# Fitting a minibinder to hydroxyacylglutathione hydrolase

Target, hydroxyacylglutathione hydrolase: MSVKIVQFPCLQDNYGFLVRDEQSGAVAAIDAPDPHVILAQLTALGWTLSCVLTTHWHADHAGGNALLRDATGARIFGPREIARHSPLDVPVDDADEIMLGATRIQVLNTGGHTLEHVSYYLPSEDVVFVGDTLFALGCGRVFEGTFPQMWESLCRLMALPDRTDVYCAHEYTQANARFASRWAGAPHIERRFAEVAELRRRGVPTVPTQIGIEKATNPFLRVAELFPDMAPAAAFEKLRTAKDHFTG

Starting binder, 64 residues: MEKEDLNYEEYFKKQKEMWKKQYEHYLKMFKEGKIPEEAFKKYLKQYEEGTKKEEEIFEKFKKQ

Predicted complex (target, then binder):
Amino acid sequence: MSVKIVQFPCLQDNYGFLVRDEQSGAVAAIDAPDPHVILAQLTALGWTLSCVLTTHWHADHAGGNALLRDATGARIFGPREIARHSPLDVPVDDADEIMLGATRIQVLNTGGHTLEHVSYYLPSEDVVFVGDTLFALGCGRVFEGTFPQMWESLCRLMALPDRTDVYCAHEYTQANARFASRWAGAPHIERRFAEVAELRRRGVPTVPTQIGIEKATNPFLRVAELFPDMAPAAAFEKLRTAKDHFTG
Amino acid sequence: MEKEDLNYEEYFKKQKEMWKKQYEHYLKMFKEGKIPEEAFKKYLKQYEEGTKKEEEIFEKFKKQ
């Protein structure tokens, strides 16, 4: 309500995001997957970019940062790891707060996919931008971190209010549902799979999702239920490893 | 192929290709006079250093 969020396709399966603080007119991009698409969106909206809030160093997230900064003067925020390939004006860590005009943004460490991956939480707006940590019906691969680290990061996201809208970076939901369907066993989960299939048949985005919806239906957030005799972090590792080898 | 479905070796190769495309795009803007020379020099240095660090990380991963 105090912000306007514009979501648009970028690259093959990324989403780009622009967030405007409606009080001040300050604008943030969440990641920079395709800087030309972002600039075109800014022009069409009549918006001036104030900053980029970067989730992690991968090229489909941090890749457009240099161009956006040089073209717009926007300041680049993000975890220190992004300095690998990206300018970085304001390093951020867990529990840091950023002001986008009047809008407060909390930084959450959600490492695992990369070591220093962060999520951006807007508590007054019931919104979180999670990059590649959590997806609809899925989660990111553990490339640089550890399985316990990624599990802890997912637990931090699960601790957010159930009504929190989740903006994840990729439209992976239909593929995630194919794997998730091997673990389905309840009517509400089957209803979600049908809803996803219908949305994707019509080319409609499945992002945003919600924390409560993911807790109820996402197998990676249901590992304690699926593997009741295992410690949750070990159950997560089992399931993430199974998906890494899944070919369906 | 979705990024989530790649093994780590294929994922590293994909990242390297994507950063190269970002570099080529920035270079084009510089050649068109849209990027100052000092900004391009800083970007090139960062791109080269980043590529080297990525290779080091990948080599460590392969040893696991």

The binder's two helices lie across the target's Trp57–Asp60 loop and the neighbouring helices bearing His36, Leu67 and His85. Its N-terminal loop runs past target Arg141 and Tyr172. Every structure and binding outcome here is computed, not measured.

Each round changes the template, meaning the best design so far, and is judged against it.

## Round 1: Y11L and Q46F

Q: Are Y11L and Q46F harmful or helpful to predicted binding?

A: Very harmful, apparently. In the template, binder Tyr11 hydrogen-bonds to target His58 and rests against Phe143, while binder Gln46 hydrogen-bonds to the backbone of target Ala83 and Ser86. Neither new side chain can make such bonds, and no reliable pose emerges. The blame can't be divided, and the template stays.

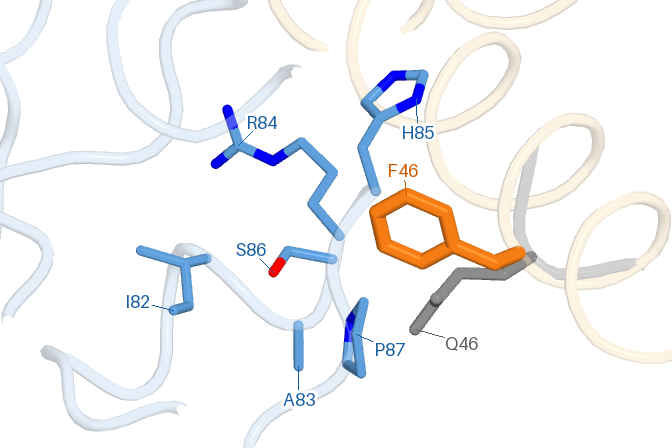
Q46F laid onto the earlier pose near target Ala83, His85 and Ser86, with the old side chain gray, the new one orange and target residues blue. The close-ups each come from a single predicted structure, whose polar contacts are dashed; the text goes by what most predictions agree on, which may be fewer bonds.

## Round 2: Y11T and Y43V

Q: Is predicted binding stronger or weaker with Y11T and Y43V?

A: Neither; about equal. The binder sits differently, though. Its residue 11 leaves target His58 and Phe143 for His36 and Leu67, and its residue 43 moves from target Ala66 to Phe143. That says little about either tyrosine's value in the original pose. The template stays.

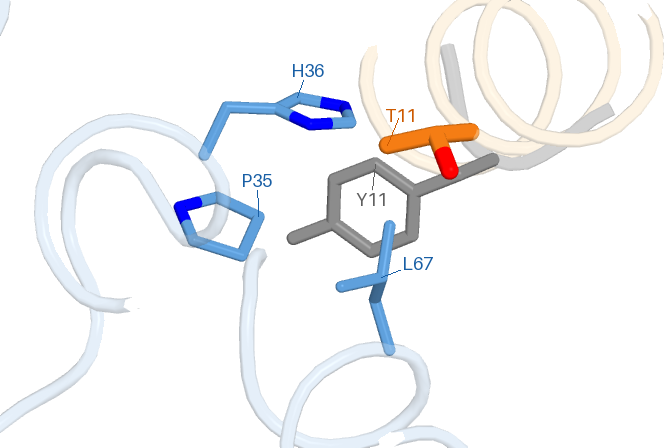
Y11T near target Pro35, His36 and Leu67, with the old binder laid onto the new pose.

## Round 3: D5E and F61M

Q: Could you tell me whether D5E and F61M improve predicted affinity?

A: No, it drops. Binder Glu5 trades a backbone hydrogen bond to target Arg141 for salt bridges with Arg141, Arg240 and Lys243, but comes close to the like-charged Asp244. Binder Met61 meets target Phe143, which Phe61 only grazed. Meanwhile, binder Glu4 loses its hold on target Arg141 and Tyr172. The losses may outweigh the new bridges, and neither change is kept.

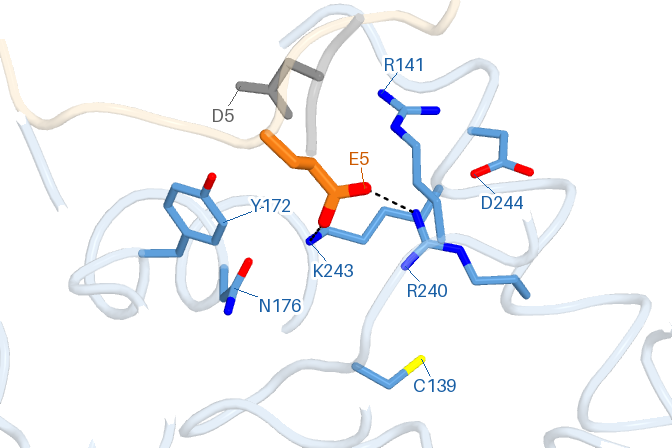
D5E among target Arg141, Arg240, Lys243 and Asp244.

## Round 4: Q46I

Q: Does Q46I harm or help predicted binding?

A: It does great harm, apparently, leaving no dependable pose. The binder's glutamine lies along target His85 and bonds to the backbone of Ala83 and Ser86. Branched, nonpolar isoleucine probably lacks both the reach and the polar tip for that job. Gln46 stays.

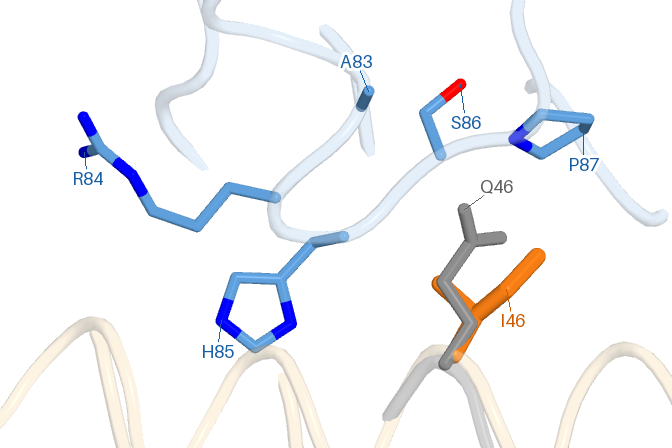
Q46I beside target Ala83, His85 and Ser86.

## Round 5: G50A and K53R

Q: Pick the word for modelled binding with G50A and K53R: stronger or weaker?

A: Stronger, by a wide margin. Binder Ala50 keeps glycine's backbone hydrogen bond to target His85 and adds packing there; alanine also favors a helix. Binder Lys53 merely leaned on target Arg84. Arg53 lies against target Trp57 and His85, hydrogen-bonds to His85 and forms salt bridges with Glu81 and Glu144, despite Arg84's nearby positive charge. Its flat, charged tip seems well suited to rings bordered by acids.

Elsewhere, binder Glu49 pairs with target Arg84 and binder Ile57 reaches target Trp57, while binder Tyr11 and Gln15 let go of target His58. The two changes share the credit, and both enter the template.

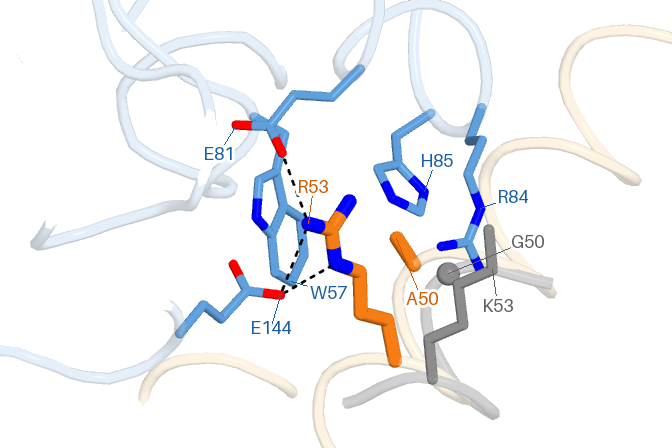
K53R and G50A near target Trp57, Glu81, His85 and Glu144, with the old binder laid onto the new pose.

## Round 6: E49D and E54D

Q: Would you tell me whether E49D and E54D raise predicted affinity?

A: No, it falls sharply, and no trustworthy pose remains. In the template, binder Glu49 forms a salt bridge with target Arg84, and binder Glu54 rests on target Trp57. Aspartate keeps the charge but is shorter and less comfortable in a helix, either of which could matter. Both glutamates stay.

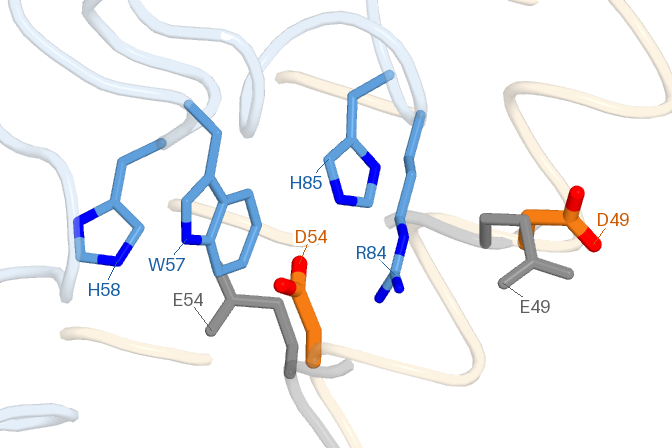
E49D and E54D near target Trp57, Arg84 and His85.

## Round 7: Q46R

Q: Is Q46R harmful or helpful to computed binding?

A: Very harmful, apparently. The binder adopts another pose, in which residue 46 abandons the target's Ala83–Ser86 stretch for a salt bridge with Asp13 and a hydrogen bond to Tyr172. Losing glutamine's backbone bonds may loosen the original arrangement in this template, which stays as it is.

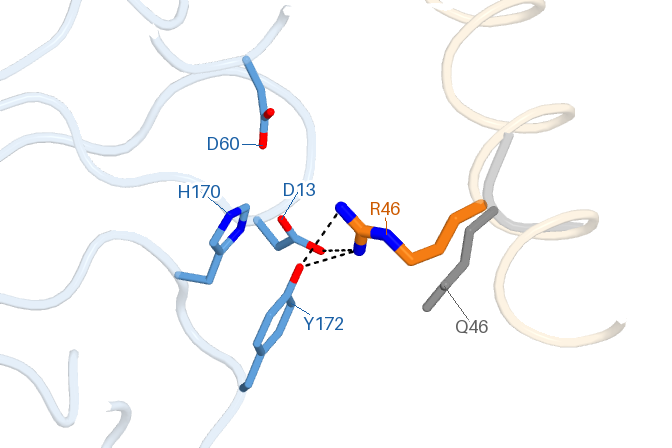
Q46R near target Asp13 and Tyr172, with the old binder laid onto the new pose.

## Round 8: H25Q

Q: Is the H25Q variant's predicted binding stronger or weaker?

A: Stronger. Binder His25 both touches target His36 and hydrogen-bonds to it, whereas Gln25 keeps only the packing. The contacts don't explain the gain, though glutamine does generally suit a helix better. H25Q joins the template.

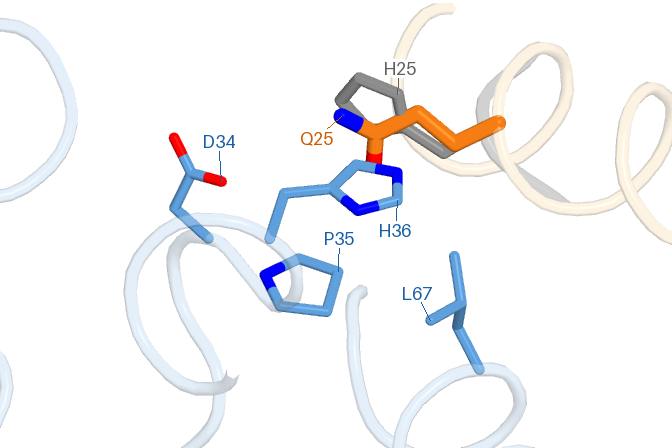
H25Q beside target Pro35 and His36.

## Round 9: K13E and A39R

Q: Can you say whether K13E and A39R improve modelled affinity?

A: No, it drops steeply. Neither binder position has a lasting target contact in the template, and Glu13 still has none. Yet the pose changes, leaving binder Arg39 near the like-charged target Arg141. The contacts don't show why the binder moves, and both changes are dropped.

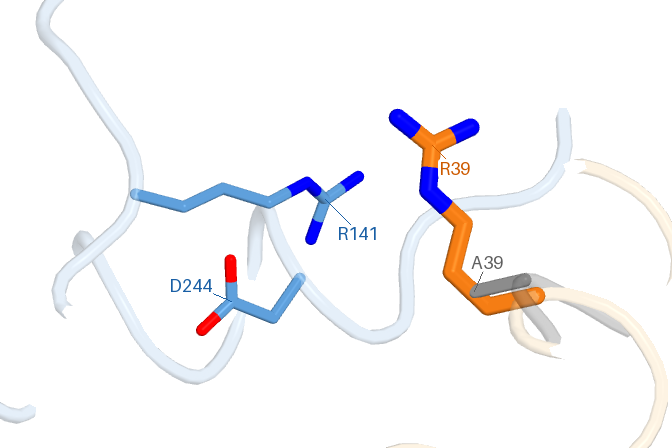
A39R near target Arg141 and Asp244, with the old binder laid onto the new pose.

## Round 10: K3R and E4A

Q: Do K3R and E4A harm or help predicted binding?

A: Neither, apparently. Binder Arg3 retains lysine's salt bridge to target Asp60, adds another to Asp13, and hydrogen-bonds to Asn14 and His170. Binder Ala4 keeps the backbone bond to target Arg141 and the packing on Tyr172, but gives up a salt bridge to Lys243. Gain and loss may cancel, and the template stays.

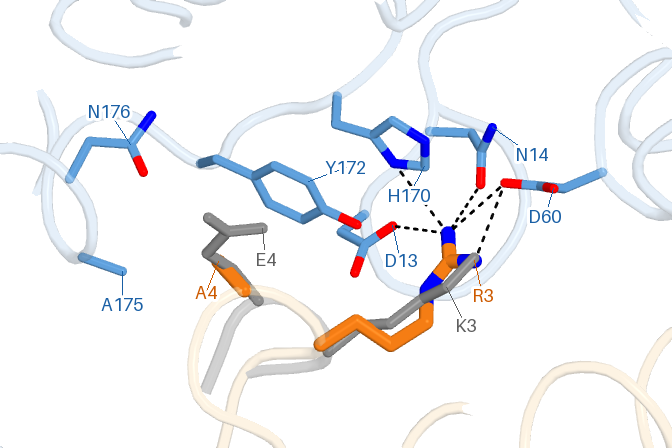
K3R and E4A near target Asp13, Asp60, His170 and Tyr172.

## Round 11: K3L and Y8N

Q: Stronger or weaker: which describes predicted binding with K3L and Y8N?

A: Weaker. Binder Leu3 loses the salt bridge to target Asp60 and lies against Asp13 and Glu171, unpromising company for a nonpolar side chain. Binder Asn8 still touches target Phe143 and hydrogen-bonds to Arg141, but lacks tyrosine's broad ring. Either change could be responsible, and neither is kept.

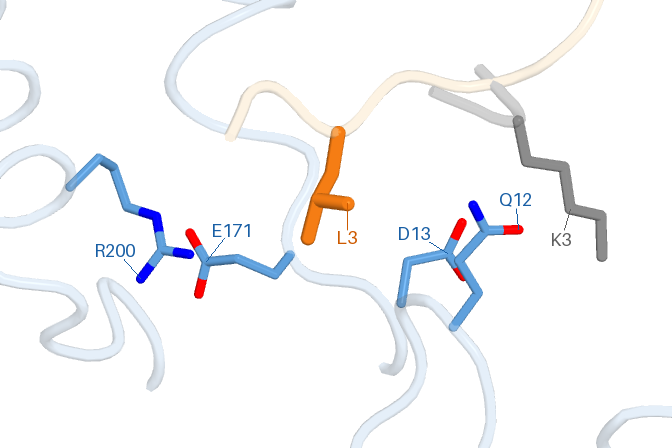
K3L near target Asp13 and Glu171, with the old binder laid onto the new pose.

## Round 12: D5N and Q22K

Q: I'd like to know whether D5N and Q22K improve predicted affinity.

A: No, it falls a long way, with no credible pose. Binder Asp5 now pairs with target Arg178, a salt bridge that neutral asparagine cannot make. Binder Gln22 sits on target Gly63 and bonds to the backbone of Pro33 and Ala59, a spot that may not suit a long, charged lysine. The effects can't be separated, and the template stays.

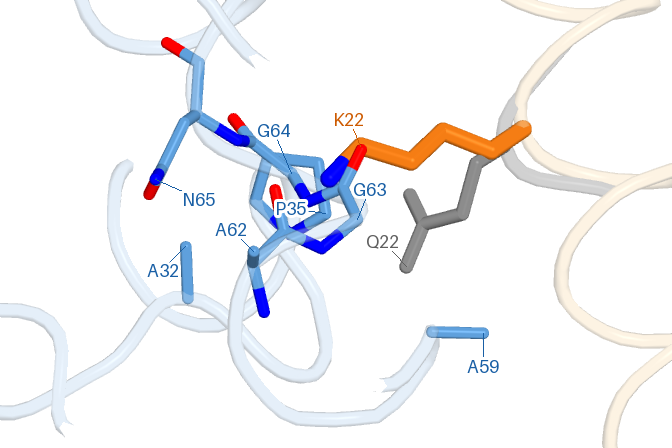
Q22K laid onto the earlier pose near target Ala59 and Gly63.

## Round 13: Y8N

Q: On its own, is Y8N harmful or helpful to predicted binding?

A: Harmful, apparently. Binder Asn8 gains a hydrogen bond to target Arg141 but loses tyrosine's contact with Phe143. Binder Glu4 and Gln22 also lose bonds, though Tyr11 and Gln15 gain some. An aromatic partner seems to serve target Phe143 better, and this change alone could account for round 11's decline. Tyr8 stays.

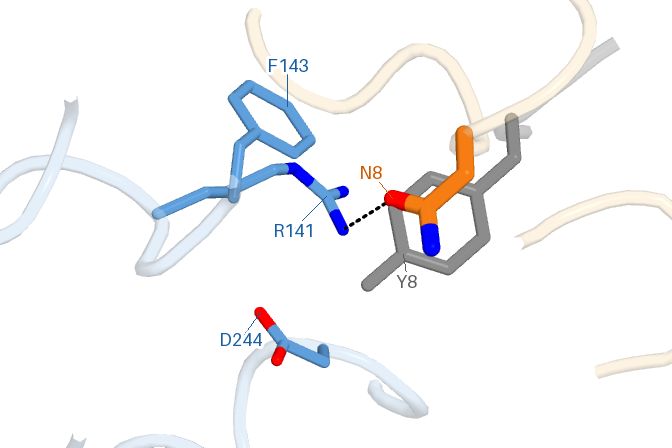
Y8N beside target Arg141 and Phe143.

## Round 14: M18L and Q25H

Q: Do M18L and Q25H make computed binding stronger or weaker?

A: Weaker. Binder Leu18 extends methionine's contact with target Asp60 to Leu11 and Ala59, and binder His25 recovers its hydrogen bond to target His36. However, binder Gln22 loses its bonds to the target backbone. Since Q25H undoes round 8's gain, leucine need not be at fault. Neither change is kept.

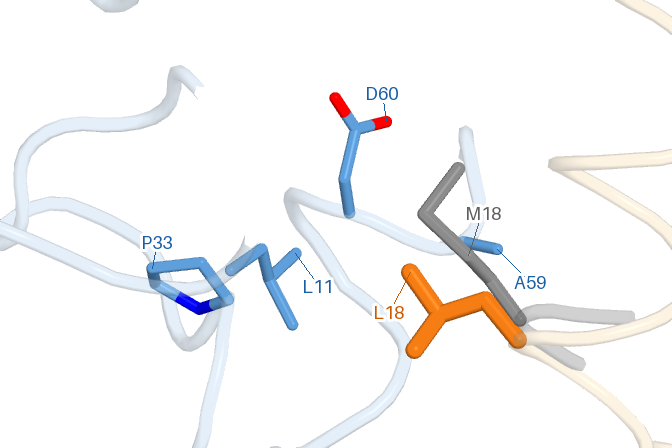
M18L among target Leu11, Ala59 and Asp60.

## Round 15: M29F and Q46R

Q: Could you tell me whether M29F and Q46R improve predicted affinity?

A: No, it holds steady. Binder Phe29 spreads from target Leu67 onto Asp70 and Ala71. Binder Arg46 loses glutamine's backbone bonds but stays in place along target Arg84–Pro87. Phenylalanine's extra packing may offset the penalty seen in round 7, although the template has also gained Gln25 since then. It remains unchanged.

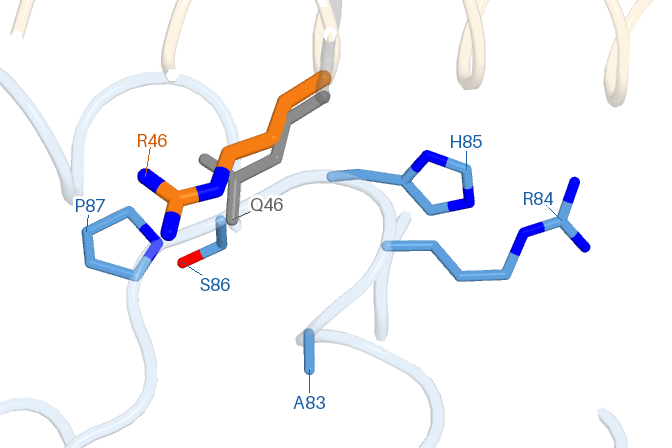
Q46R along target Arg84, His85, Ser86 and Pro87.

## What this target wants

The best design carries H25Q, G50A and K53R, and is predicted to bind far better than the start.

Final binder: MEKEDLNYEEYFKKQKEMWKKQYEQYLKMFKEGKIPEEAFKKYLKQYEEATKREEEIFEKFKKQ

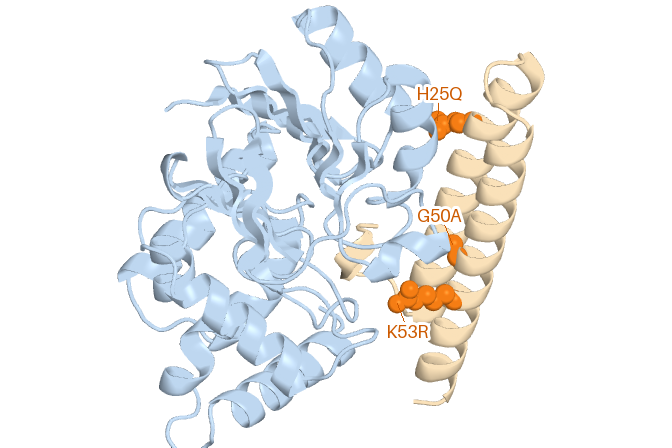
The whole final complex, with the target pale blue, the binder pale orange and the side chains that differ from the start as orange spheres.

Around target Trp57 and His85, the predictions favor binder Ala50 together with Arg53, which packs on both rings and reaches Glu81 and Glu144. They also favor full-length glutamates at binder positions 49 and 54, and glutamine at 46 to bond with the target backbone.

On the binder's first helix, they favor an aromatic ring at 8 against target Phe143 and glutamine at 25 beside target His36. Binder Gln22's backbone bonds look worth preserving. Binder Trp19 and Tyr26 supply broad packing, though neither was varied. In the N-terminal loop, a positive residue at 3 suits target Asp60, and binder Asp5 pairs with target Arg178.

The predictions argue against nonpolar residues at binder position 46, asparagine at 8, and shortening both glutamates together. Extra salt bridges and hydrogen bonds are no guarantee either, especially when existing contacts give way to make them.